# Reshaping a Nanobody Against a Paenibacillus Response Regulator

The starting design is a 118-residue nanobody set against a Paenibacillus response regulator transcription factor, possibly just one domain of it.

Target: MRVGIVDDQQLVRHGFITLLTDKEDMEVVGEASDGREAVLLADRACPHALLMDVQMPEYSGIDATREILATCRTARLSF

Starting nanobody: EVQLQASGGGLVQPGGSLRLSCAASGIAVSAASMSWYRQAPGKQREVVATISTEGNTAYQDSVEGRFTISRDMAKNTVYLQMNSLKPEDTAVYFCNALYYDGTYRAYWGQGTQVTVSS

Structure prediction before any mutation:
Amino acid sequence: MRVGIVDDQQLVRHGFITLLTDKEDMEVVGEASDGREAVLLADRACPHALLMDVQMPEYSGIDATREILATCRTARLSF
Amino acid sequence: EVQLQASGGGLVQPGGSLRLSCAASGIAVSAASMSWYRQAPGKQREVVATISTEGNTAYQDSVEGRFTISRDMAKNTVYLQMNSLKPEDTAVYFCNALYYDGTYRAYWGQGTQVTVSS
């Protein structure tokens, strides 16, 4: 399963990426620090899922969902 | 082929200092996000400090201001300077590398024991 990680805190992102990368059936294909970067990640890699922190201050998961679905119909958002 | 060799642990009194080293081979420390993790007995392994490929650092709240992560490109080594050590810092410390080339790969070193006790 190809996933992207979205979180505004570098330490949290690194820890989560490491945790998921240790899973046999997971492939972490990118990271993003806000919703705009998440849209760019979705366009570039079109992951099966984006794991998103709903409380990112600049770009809500709803706004990111709209733009991601416009560019990558197979992506699923998980909060 | 990728190897991370952690060292520098030991027994130290509260308030003391230690410097951990993570010597890397098979990977340049500048090409990966480098981190230190720790695991106390009976607890989950937790990330303590990270330094990105760009050199940006981040720390767990409980160690910020006391611990400093750094790297030496010439020696291909990552350090954790630990000052003002507390009994709560007692754990096995692990070096980690996250390498990205379209997907992430994680590499782990063996642990080095840090014990803070009077």
């Amino acid at each position: 399963m190809r996933v992207g990680i979205v979180d505004d805190q570098q330490l949290v992102r690194h820890g989560f990426i490491t945790l998921l990368t240790d899973k046999e059936d997971m492939e972490v294909v990118g990271e993003a620090s806000d919703g705009r970067e998440a849209v760019l990640l979705a366009d570039r890699a079109c992951p099966h899922a984006l794991l998103m922190d709903v409380q990112m201050p600049e770009y809500s998961g709803i706004d990111a969902t709209r733009e991601i679905l416009a560019t990558c119909r197979t992506a699923r958002l998980s909060f | 082929e990728v190897q991370l060799q952690a060292s520098g642990g030991g027994l130290v009194q509260p308030g003391g200092s230690l410097r951990l080293s993570c010597a890397a081979s098979g990977i340049a420390v500048s090409a990966a996000s480098m981190s230190w993790y720790r695991q106390a007995p009976g607890k989950q392994r937790e990330v303590v400090a990270t330094i990105s490929t760009e050199g940006n650092t981040a720390y767990q709240d409980s160690v910020e201001g006391r611990f400093t992560i750094s790297r030496d490109m010439a020696k291909n080594t990552v350090y954790l300077q630990m000052n003002s050590l507390k009994p709560e810092d007692t754990a096995v410390y692990f070096c980690n590398a996250l390498y990205y080339d379209g997907t992430y790969r994680a590499y782990w070193g063996q642990g080095t024991q840090v014990t803070v006790s009077s």

Numbering runs sequentially along each chain, not by an antibody scheme. Nothing here is measured: structures and binding outcomes are all computed.

The nanobody's CDR2 meets target Q10 and L11, while CDR1 and the framework lie against helical target residues, including H14 and T18. CDR3 reaches from that helix to the target's strand and loop at E27–E31. Each trial alters the current lead, which is initially this design.

## Trial 1

Problem: After S33A/N56T/Y100F, is the nanobody predicted to attach better?

Solution: Yes, and this becomes the current lead. In CDR1, A33 gives up serine's hydrogen bond to target H14, and nanobody S35 and Y37 lose their H14 contacts. T56 in CDR2 keeps the backbone bond to target Q10. F100 in CDR3 still rests on target V29, without tyrosine's bonds to V29 and R44. These losses don't explain the gain.

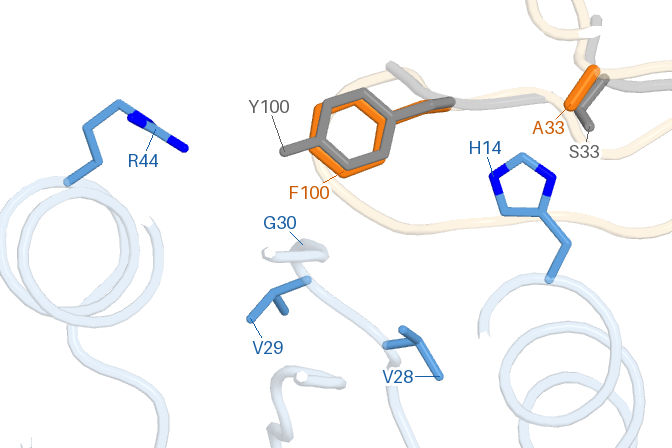
Y100F and S33A near target H14, V29 and R44, with old side chains gray, new ones orange and target residues blue. These views use one predicted model apiece and draw its polar contacts as dashes; only those that persist from model to model count as bonds in the text.

## Trial 2

Problem: What is the predicted effect of T57L/A58N/Y59D on binding?

Solution: Negative. In CDR2, N58 keeps alanine's contact with target L11 but loses Q10, and positions 57 and 59 offer little. Nanobody T50 and T56 also lose hydrogen bonds, suggesting a displaced loop.

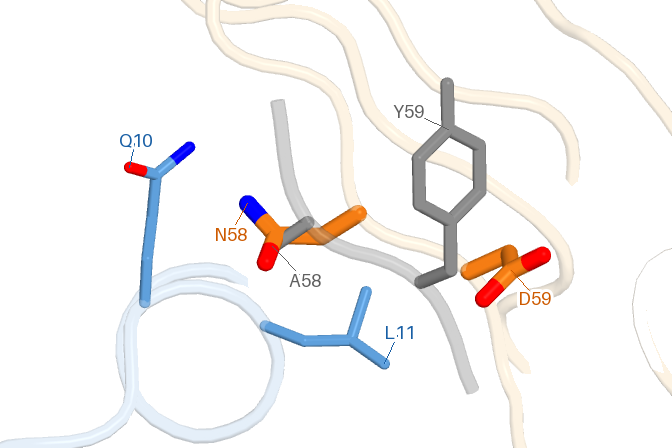
A58N and Y59D beside target Q10 and L11.

## Trial 3

Problem: Does T56S/Y99R/D101G weaken the modelled interaction?

Solution: No, it is essentially unaffected. S56 keeps the backbone bond to target Q10 and adds another, to no evident benefit. CDR3 positions 99 and 101 have no lasting target contact before or after.

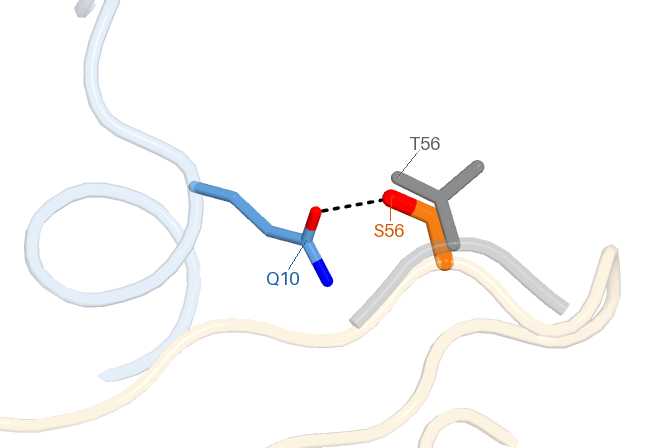
T56S beside target Q10.

## Trial 4

Problem: Is T56K/A58G/G102P a predicted upgrade over the current lead?

Solution: No, a downgrade. K56 retains the backbone bond, but G58 lacks the methyl group that nestled against target Q10 and L11. In CDR3, P102 loses glycine's faint touch on target V29. Lost packing or altered loop flexibility could be responsible.

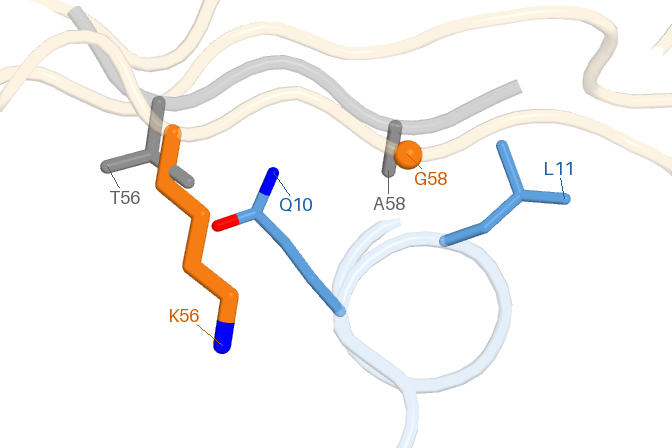
A58G and T56K near target Q10 and L11.

## Trial 5

Problem: With T103H, should we expect better attachment?

Solution: No, about the same. This CDR3 position trades a hydrogen bond to the backbone of target V28 for contact with E27, apparently an even exchange.

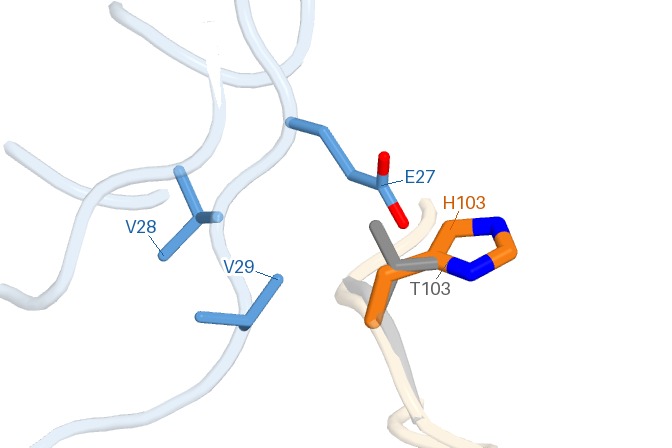
T103H beside target E27, V28 and V29.

## Trial 6

Problem: What does I51R/A106P do to predicted binding?

Solution: The effect is negative. R51 in CDR2 only grazes target Q10, as isoleucine did. P106 in CDR3 settles against target T21, where alanine skimmed T18 and T21. The contacts leave the decline unexplained.

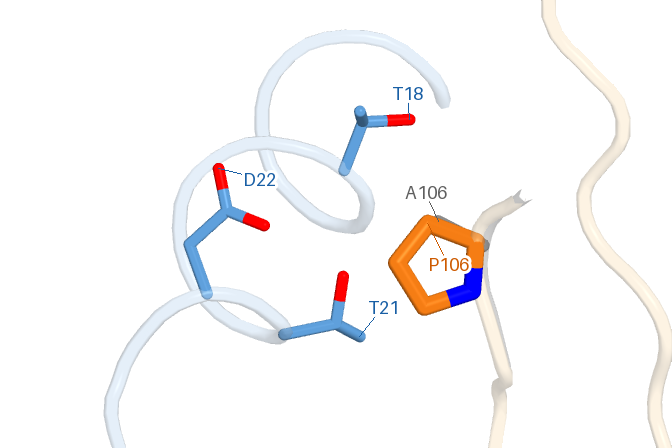
A106P near target T18, T21 and D22.

## Trial 7

Problem: Does T50N weaken the predicted interaction?

Solution: No, it tightens, and this becomes the current lead. N50 in CDR2 keeps threonine's contact with target L11 and its hydrogen bond to H14, and now bonds to Q10 as well. An amide can both donate and accept, which probably suits these polar partners. Nanobody L98 loses contact with target T18, evidently a tolerable cost.

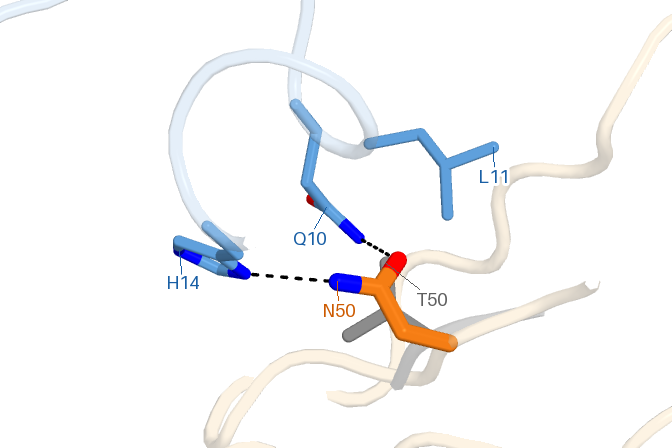
T50N among target Q10, L11 and H14.

## Trial 8

Problem: Is A33L/T103Y an upgrade in the model?

Solution: No, it's a downgrade. L33 presses on target H14, which alanine only brushed, and nanobody L98 regains target T18. Y103 lies against target E27, as threonine does in this lead. Added contact need not mean better fit, and leucine may crowd the helix.

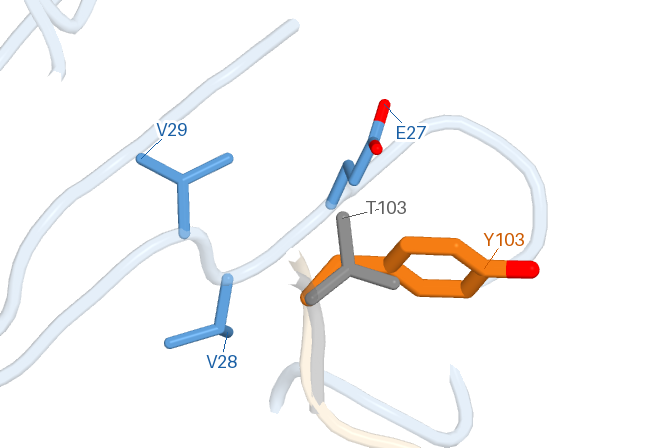
T103Y near target E27, V28 and V29.

## Trial 9

Problem: Is attachment predicted to improve after F100L/Y104N?

Solution: No, it is far worse. L100 leaves target V29 for H14, I17 and E31. In CDR3, Y104 had spread across target I17, V28, G30 and E31, whereas N104 holds only V28, and its backbone no longer pairs with that residue's. Removing both rings probably unseats the loop.

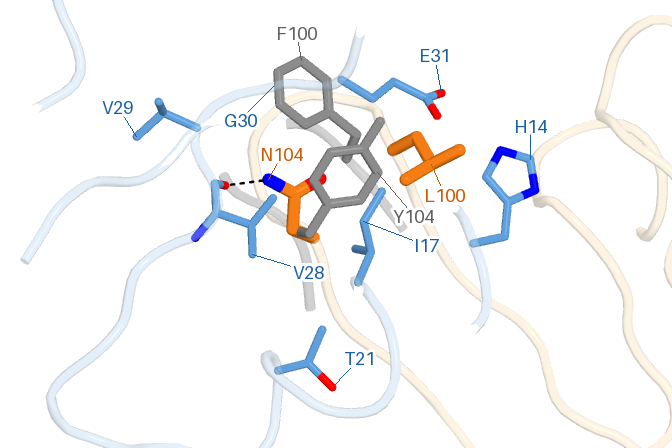
Y104N and F100L near target H14, I17 and V28–E31.

## Trial 10

Problem: How does T57P affect modelled binding?

Solution: Neutral. Proline, like threonine, hardly reaches target Q10, so this CDR2 side chain seems peripheral. Nanobody A33 moves closer to target H14 without apparent benefit.

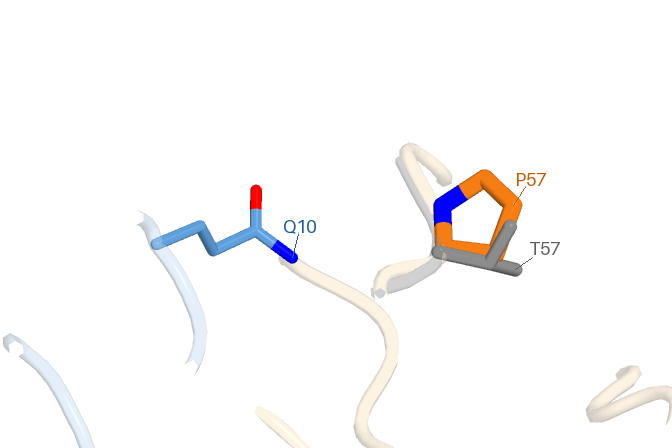
T57P near target Q10.

## Trial 11

Problem: Is T56E/T103Y expected to weaken the interaction?

Solution: No, it is essentially unchanged. E56 keeps the bond to target Q10, which uses the backbone and so needs no particular side chain. Y103 still meets target E27. Its tolerance here points suspicion at A33L in trial 8.

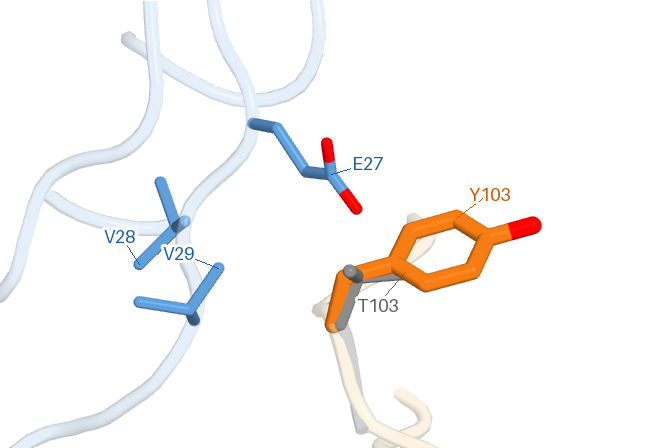
T103Y beside target E27, V28 and V29.

## Trial 12

Problem: Is A33I/L98Q/F100S a predicted upgrade?

Solution: No, it's a large downgrade. I33 leans on target H14. In CDR3, Q98 abandons leucine's packing against target H14 and I17 for hydrogen bonds to T18 and T21, while S100 lets go of V29. Nanobody N50 loses its bond to target H14, and Y104 its backbone pairing with target V28. The new polar bonds seem poor substitutes for nonpolar packing.

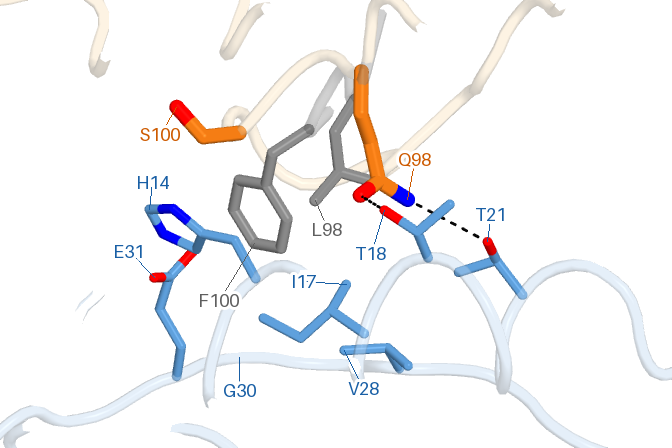
L98Q and F100S near target H14, I17, T18, T21 and E31.

## Trial 13

Problem: Does the modelled nanobody attach better after A33P/I51G/L98I?

Solution: No, less well. P33 closes on target H14, and I98 adds T18 to leucine's contacts. G51 stays marginal to target Q10, which nanobody A58 loses. Contacts hardly explain this result, though proline and glycine may disturb the nanobody's own structure.

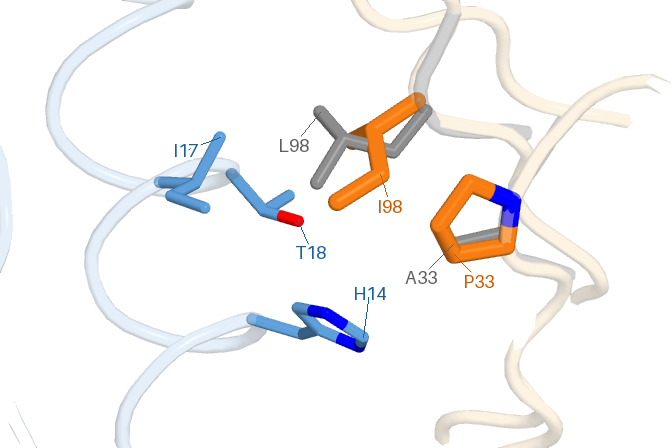
L98I and A33P beside target H14, I17 and T18.

## Trial 14

Problem: What is the computed effect of T57L/F100W/A106T on binding?

Solution: Negative. L57 remains peripheral, W100 keeps target V29, and T106 gains target T21. However, nanobody Y104 loses its backbone pairing with target V28, and framework Y37 its bond to target T18. The added bulk may shift CDR3.

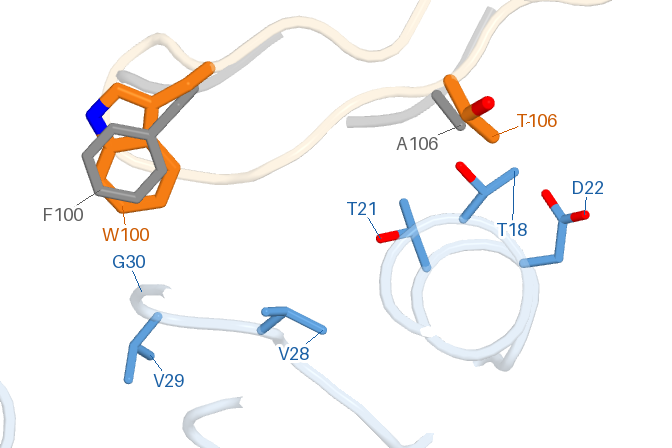
F100W and A106T near target T18, T21 and V29.

## Trial 15

Problem: Does I51V/Y59R weaken the interaction in the model?

Solution: No, it is about the same. These CDR2 positions still only skim target Q10 and L11, respectively, so little changes at the interface.

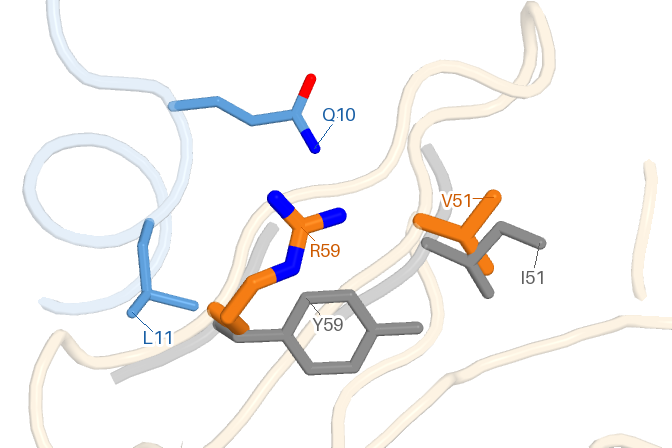
I51V and Y59R near target Q10 and L11.

## Trial 16

Problem: Is D101G/Y104F predicted to be an upgrade?

Solution: Yes, and it becomes the current lead. F104 keeps tyrosine's packing and its backbone pairing with target V28, shedding only the hydrogen bond to E31. G101, like aspartate, stays clear of the target, while nanobody A33 settles against target H14. D101G appeared in neutral trial 3, hinting that phenylalanine helps, though neither swap is tested alone.

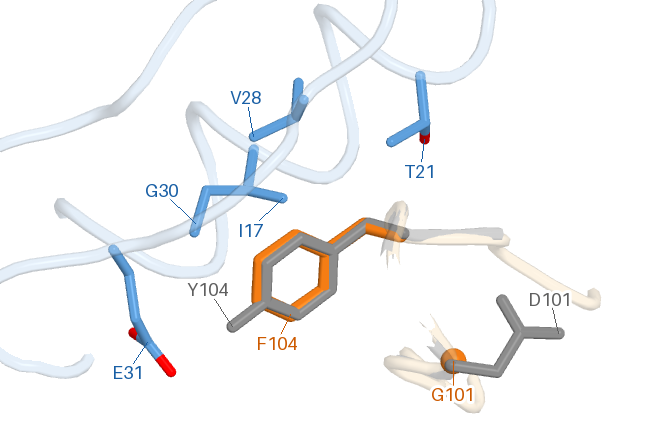
Y104F and D101G near target I17, V28, G30 and E31.

## Trial 17

Problem: After S52F/G102M/T103R, is attachment expected to be better?

Solution: No, it is much worse. F52 in CDR2 pushes against target Q10 and H14, which serine scarcely reached, and nanobody N50 loses its bonds to both. M102 and R103 keep their predecessors' contacts, and new ones to target T21 and D22 elsewhere don't compensate. The ring plausibly crowds out N50's bonding.

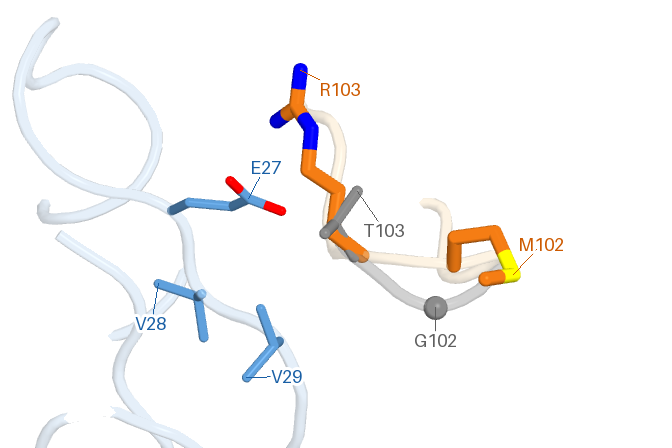
T103R and G102M near target E27, V28 and V29.

## What this target wants

The best design comes from trial 16 and carries S33A/T50N/N56T/Y100F/D101G/Y104F. It is predicted to bind far better than the start, with a confidently modelled interface.

Final nanobody: EVQLQASGGGLVQPGGSLRLSCAASGIAVSAAAMSWYRQAPGKQREVVANISTEGTTAYQDSVEGRFTISRDMAKNTVYLQMNSLKPEDTAVYFCNALYFGGTFRAYWGQGTQVTVSS

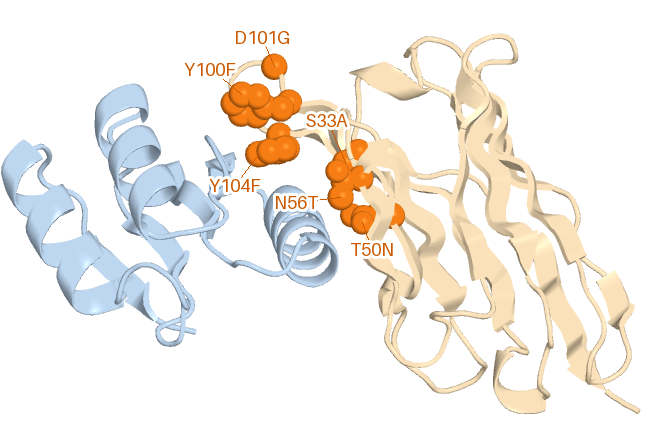
The final complex, with the target pale blue, the nanobody pale orange and side chains that differ from the start as orange spheres.

At the target's Q10, L11 and H14, the predictions favor a compact polar side chain, N50, flanked by small A33 and A58. Position 56 bonds through its backbone and accepts varied side chains. Framework V47 covers target L11, while Y37 and W108 meet target T18.

In CDR3, they favor nonpolar packing: L98 against target H14 and I17, F100 on V29, and F104 across I17, V28, G30 and E31, with its backbone paired to V28. Position 103 is more forgiving.

They disfavor extra bulk at 33 or 52, glycine or asparagine at 58, and polar replacements for the nonpolar CDR3 residues. These warnings come from combined swaps, so blame for any single position remains an inference.